# Nanobody mutations against the 14 kDa fatty acid-binding protein of Schistosoma mansoni

Target sequence: MSSFLGKWKLSESHNFDAVMSKLGVSWATRQIGNTVTPTVTFTMDGDKMTMLTESTFKNLSCTFKFGEEFDEKTSDGRNVKSVVEKNSESKLTQTQVDPKNTTVIVREVDGDTMKTTVTVGDVTAIRNYKRLS

Starting nanobody, numbered sequentially along the chain: EVQLVESGGGVVQPGGSLRLSCAASGFTFRSYLMSWVRQAPGKGPEWVSSILDGGDSTYYADSVKGRFTISRDNSKNTLYLQMNSLRPEDTALYYCAREDVFRVDDESKSSQGTLVTVSS

All structures and effects on binding described here are computed predictions rather than measurements.

## Step 1: L33Q and V101Y

The binder is modeled with L33Q and V101Y, which appear to leave binding unaffected. Binder L33 rests against target I32, whereas the polar Q33 hydrogen-bonds to target T29. Binder V101 only grazes target D76, while Y101 lies against target F57 and K58 and forms a main-chain hydrogen bond with target S26. Binder Y59 loses its bond to the backbone of target F57. Gains and losses may cancel, and the starting design remains the running best.

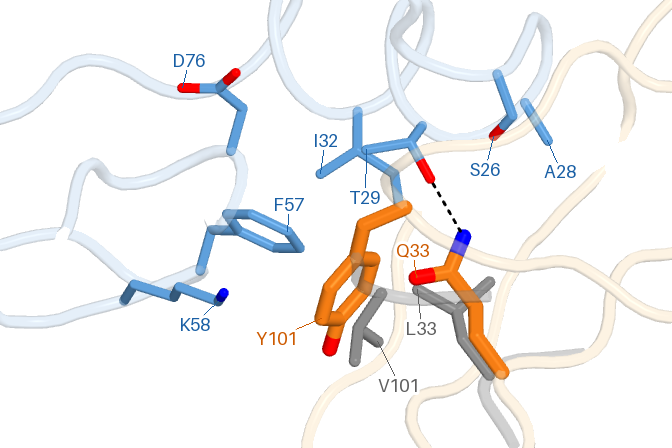
L33Q and V101Y near target S26, T29, I32, F57 and K58, with old side chains gray, new ones orange and target residues blue. These views use one predicted model apiece and draw its polar contacts as dashes; the description keeps to bonds found in a majority of the models.

## Step 2: S31D, D100S and V104P

In the prediction, S31D, D100S and V104P render the binder about as sticky as before. Binder position 31 makes no lasting contact with either side chain, and position 100 stays at the margin of the interface. P104 settles against target G24, which valine only brushes. These modest changes fit the neutral result, and none is kept.

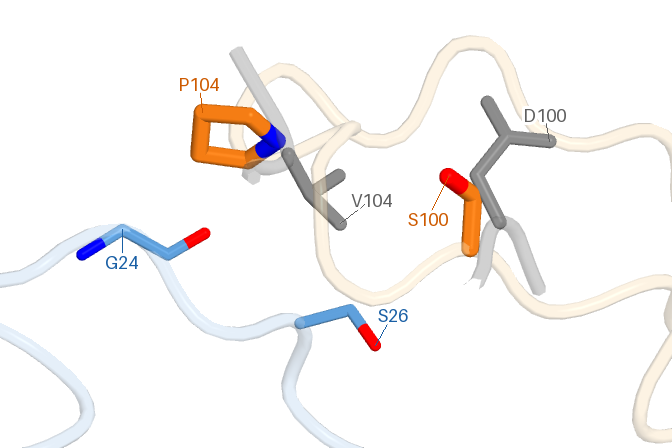
V104P and D100S with target G24 and S26.

## Step 3: L33T, Y59W and E99S

With L33T, Y59W and E99S in place, the binder is expected to bind about as well as the running best. The pose shifts, and the shorter T33 nearly loses touch with target I32. W59 covers the same target residues as tyrosine (I32, V36, T56 and F57), suggesting that either aromatic ring suits this largely nonpolar patch. Binder E99 hydrogen-bonds to target S26, whereas S99 uses its backbone to bond with target S26 and T29, perhaps compensating for the lost carboxylate. The mutations are dropped.

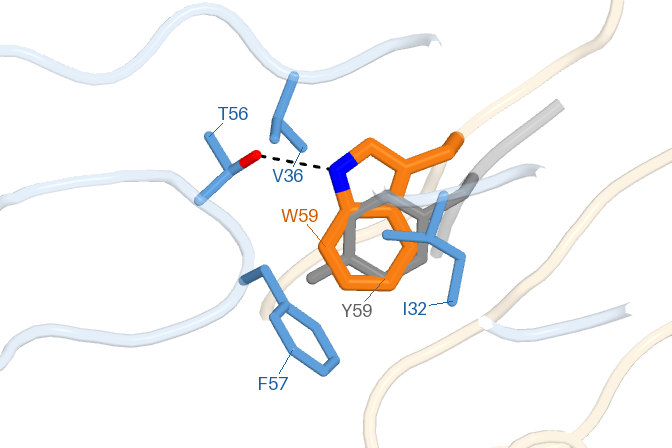
Y59W with target I32, V36, T56 and F57.

## Step 4: D53E and V104P

The predicted effect of D53E and V104P on binding is slightly positive. Neither acid at binder position 53 holds a target contact. In a shifted pose, position 104 trades a glancing contact with target G24 for packing against target W27. Proline rings often sit well on aromatic faces, but V104P brings no gain with its step 2 partners, so it cannot be credited alone. This design becomes the running best.

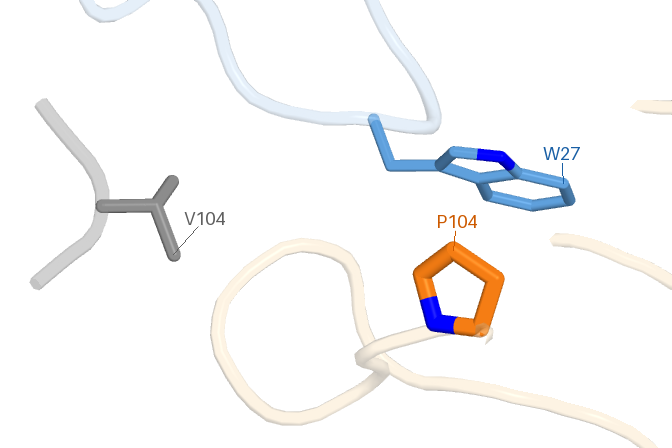
V104P beside target W27, with the old binder laid onto the new pose.

## Step 5: F102Y and D106S

The next modeled pair is F102Y and D106S, and binding appears essentially unchanged. Binder F102 lies against target W27, while Y102 meets target G77 and R78 as the pose moves. Position 106 has no stable contact before or after. Binder W47 gains packing on target A28 and T35, possibly offsetting the loss of a hydrogen bond between binder E99 and target T29. Neither mutation is retained.

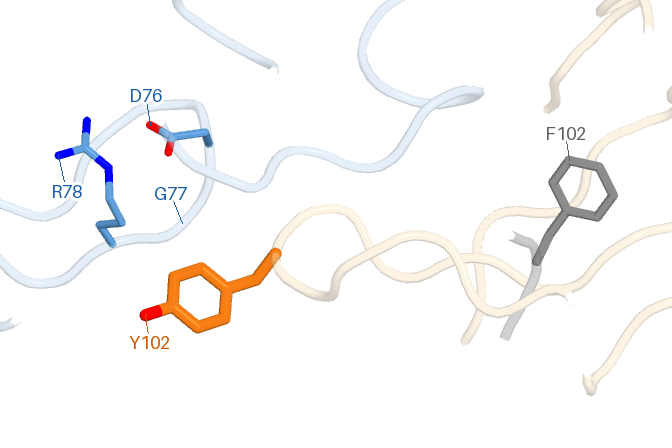
F102Y with target D76, G77 and R78, the old binder overlaid on the new pose.

## Step 6: S35V, Y59S and F102L

As computed, S35V, Y59S and F102L make the binder less sticky toward the target. Binder Y59 spans target I32, V36, T56 and F57 and bonds to the backbone of the last two, but S59 retains only packing against F57. Binder position 102 moves from target W27 to S26, and position 35 still just skims target A28. In the altered pose, binder W47, S50 and L52 lose their respective contacts with target W27, I32 and F57. Removing the ring at 59 is a likely cause, though it is not tested alone. The running best stands.

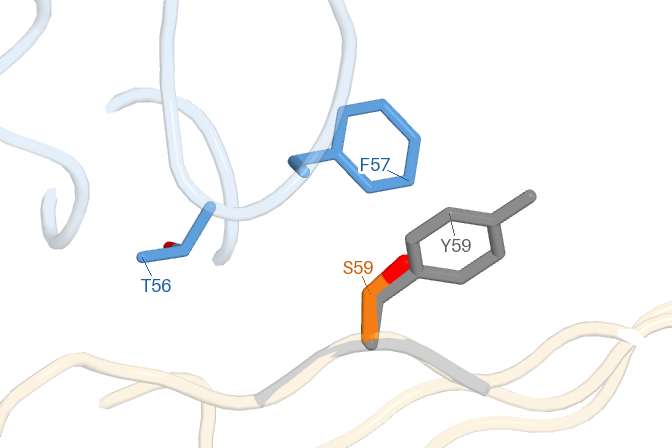
Y59S with target T56 and F57, the old binder overlaid on the new pose.

## Step 7: E53P, S57N and D106S

With E53P, S57N and D106S, the binder is predicted to bind better. Binder N57 hydrogen-bonds to the backbone of target T56, just as serine does, and positions 53 and 106 have no persistent contact in either design. The contacts do not explain the gain, although proline might stiffen the loop next to binder L52. All three mutations enter the running best.

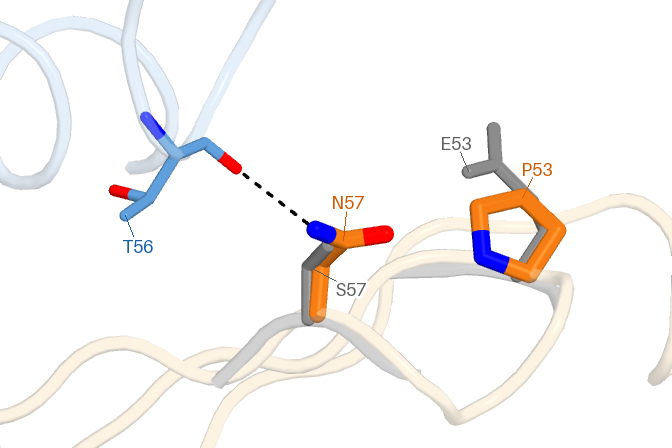
S57N and E53P with target T56.

## Step 8: S31D and S108P

The computed effect of S31D and S108P on binding is neutral. Neither binder position engages the target steadily, before or after. Elsewhere, binder Y59 gains a bond to the backbone of target F57, while binder E99 stops packing against target S26. The pair is not carried forward.

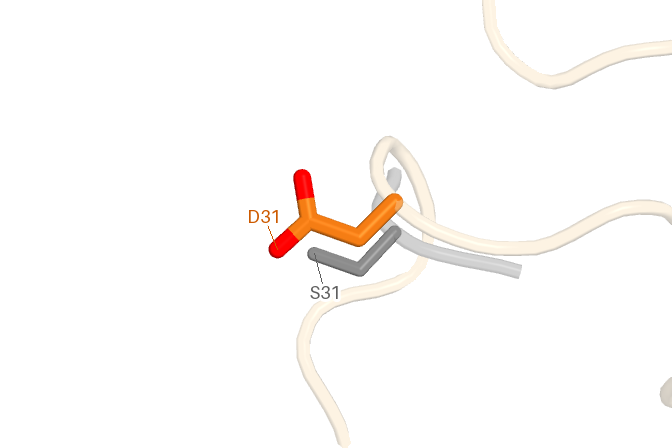
S31D, with no target residue close enough to be drawn.

## Step 9: E99Q

Here E99Q is modeled alone, and it appears to impair binding. Binder E99 hydrogen-bonds to target S26 and T29, whereas Q99 leans on target A28 and bonds to its backbone. The pose shifts, and binder F102 and P104 both leave target W27. Glutamine is similar in size but replaces one acceptor oxygen with a donor group and removes the charge, so the carboxylate probably suits the two target hydroxyls better. The running best keeps E99.

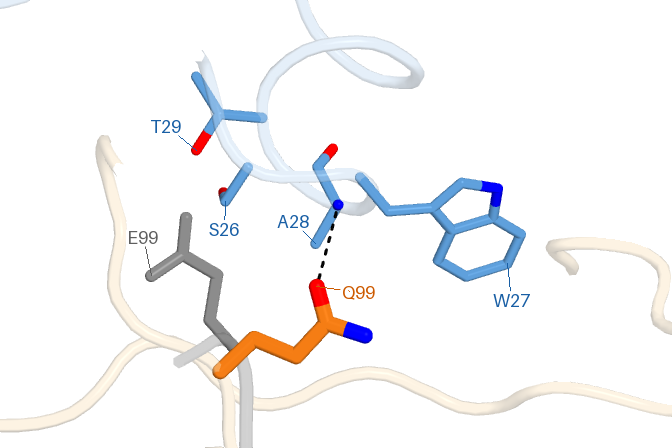
E99Q with target S26, W27, A28 and T29.

## Step 10: S31D, P104G and E107D

Together, S31D, P104G and E107D render the binder less sticky in the prediction. Binder positions 31 and 107 lack lasting contacts in both designs. G104 gives up the proline's packing on target W27 for a main-chain bond with target G24, and binder E99 loses its bonds to target S26 and T29. A more flexible glycine loop may hold E99 less well, although the other mutations could contribute. All three are discarded.

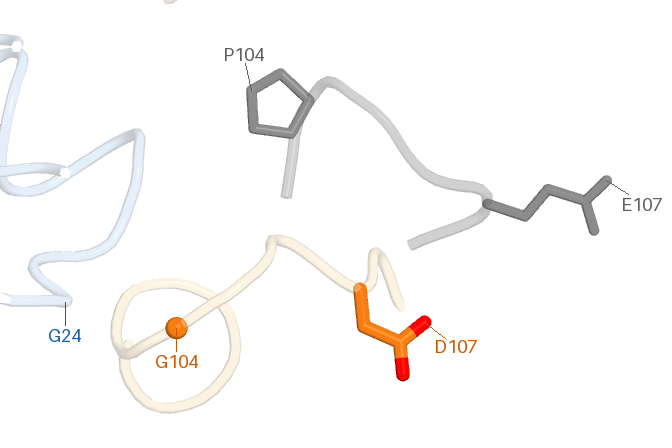
P104G and E107D with target G24, the old binder overlaid on the new pose.

## Step 11: D100K, D105G and S108M

With D100K, D105G and S108M in place, better binding is expected. None of the three replaced residues has a steady contact in the running best, nor does the binder's new K100. G105 forms a main-chain bond with target G24, and M108 brings a flexible nonpolar side chain against target W27, which binder F102 and P104 vacate. F102 gains target K58, and binder E99 adds bonds to the backbone of target A28 and T29. The new packing and hydrogen bonds may both help, but their shares cannot be separated. This design becomes the running best.

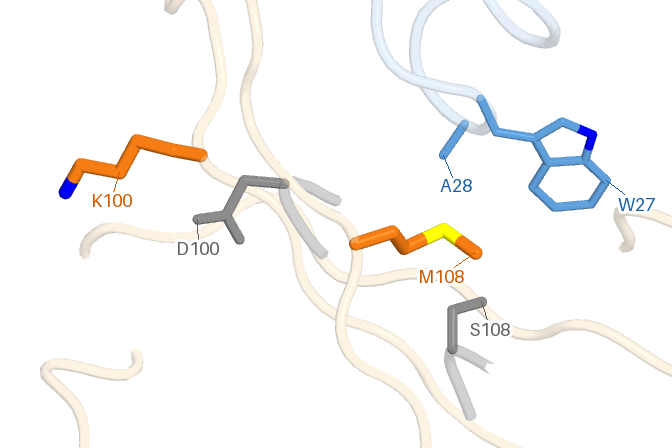
S108M and D100K with target W27 and A28, the old binder overlaid on the new pose.

## Step 12: R103K

R103K has a slightly positive effect on predicted binding. Arginine and lysine are both positively charged, and each makes only marginal contact with target D76, so the contacts leave this small gain unexplained. K103 joins the running best.

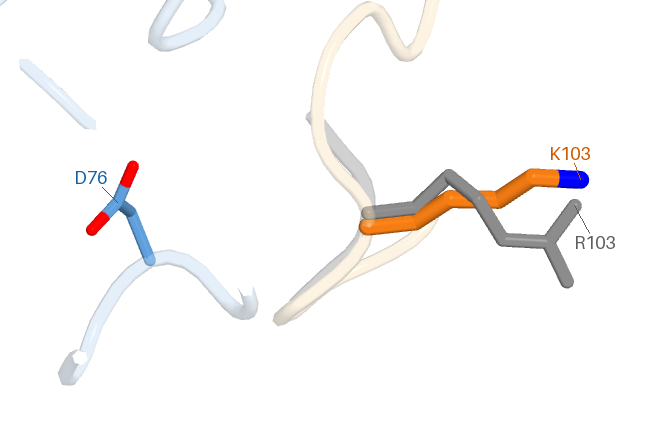
R103K with target D76.

## Step 13: S50I, F102R and M108V

When S50I, F102R and M108V are modeled, they appear to impair binding severely. Binder I50 touches target A28 as well as I32, but in the shifted pose binder L33 loses target I32, and binder N57 loses its bond to target T56. R102 abandons the phenylalanine's packing on target F57 and K58 and forms a salt bridge with target D76, close to the like charge of target R78. The shorter V108 no longer reaches target W27. Lost packing, crowding and repulsion could each contribute, and the running best is unchanged.

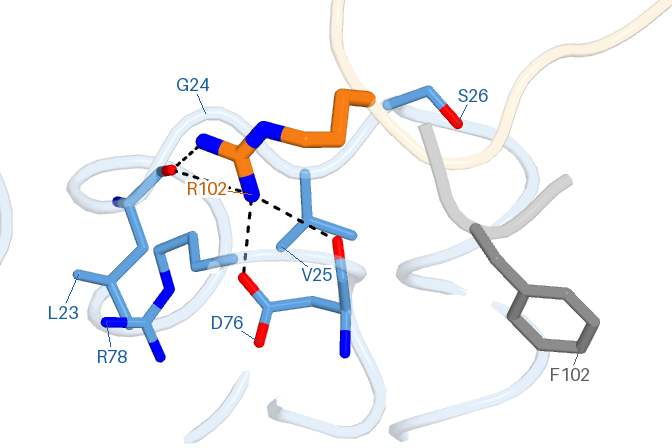
F102R with target L23, G24, D76 and R78, the old binder overlaid on the new pose.

## Step 14: S50W and Y59W

S50W and Y59W are predicted to make the binder far less sticky. In the running best, binder S50 and Y59 both touch target I32. The mutant cannot be placed reliably on the target, so its contacts are unknown. Since W59 is tolerated in step 3, the likelier problem is the bulk of W50, alone or beside a second tryptophan. Neither mutation is kept.

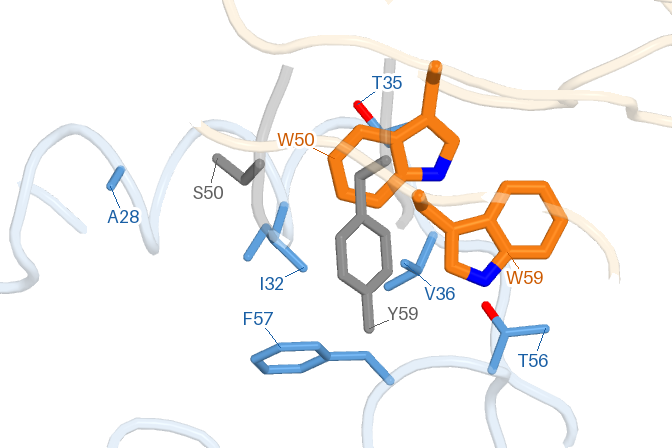
S50W and Y59W with target A28, I32, T35, V36, T56 and F57.

## The final design and what the predictions favor

The overall best is the design from step 12, which carries D53P, S57N, D100K, R103K, V104P, D105G, D106S and S108M. It is predicted to bind far better than the start, and its interface is modeled with confidence.

Final sequence: EVQLVESGGGVVQPGGSLRLSCAASGFTFRSYLMSWVRQAPGKGPEWVSSILPGGDNTYYADSVKGRFTISRDNSKNTLYLQMNSLRPEDTALYYCAREKVFKPGSEMKSSQGTLVTVSS

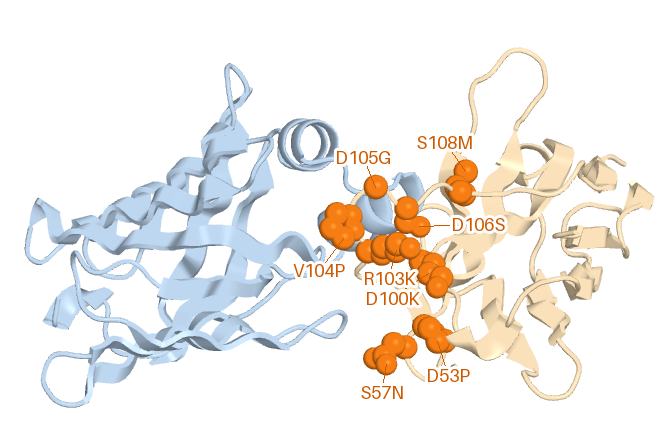
The final complex, with the target pale blue, the binder pale orange and side chains that differ from the start as orange spheres.

The predictions favor nonpolar cover for target W27, I32 and F57. Binder V37, W47 and M108 meet the first, L33, Y59 and the small S50 meet the second, and L52, Y59, V101 and F102 meet the third. An aromatic ring at binder position 59 appears especially useful because it spans the target's helix and neighboring loop.

The favored polar contacts are a glutamate at binder position 99 bonding to target S26, T29 and nearby backbone, N57 bonding to the backbone of target T56, and G105 pairing with target G24. Prolines at binder positions 53 and 104 accompany predicted gains, though neither is tested alone, and P104 ends up against target G77 and R78.

The predictions disfavor glutamine at binder position 99. Less certainly, since these mutations come in groups, they also disfavor bulk at 50, serine at 59, arginine at 102, glycine at 104 and shortening M108. Extra hydrogen bonds or a salt bridge do not ensure better predicted binding when packing on target W27, I32 or F57 is lost.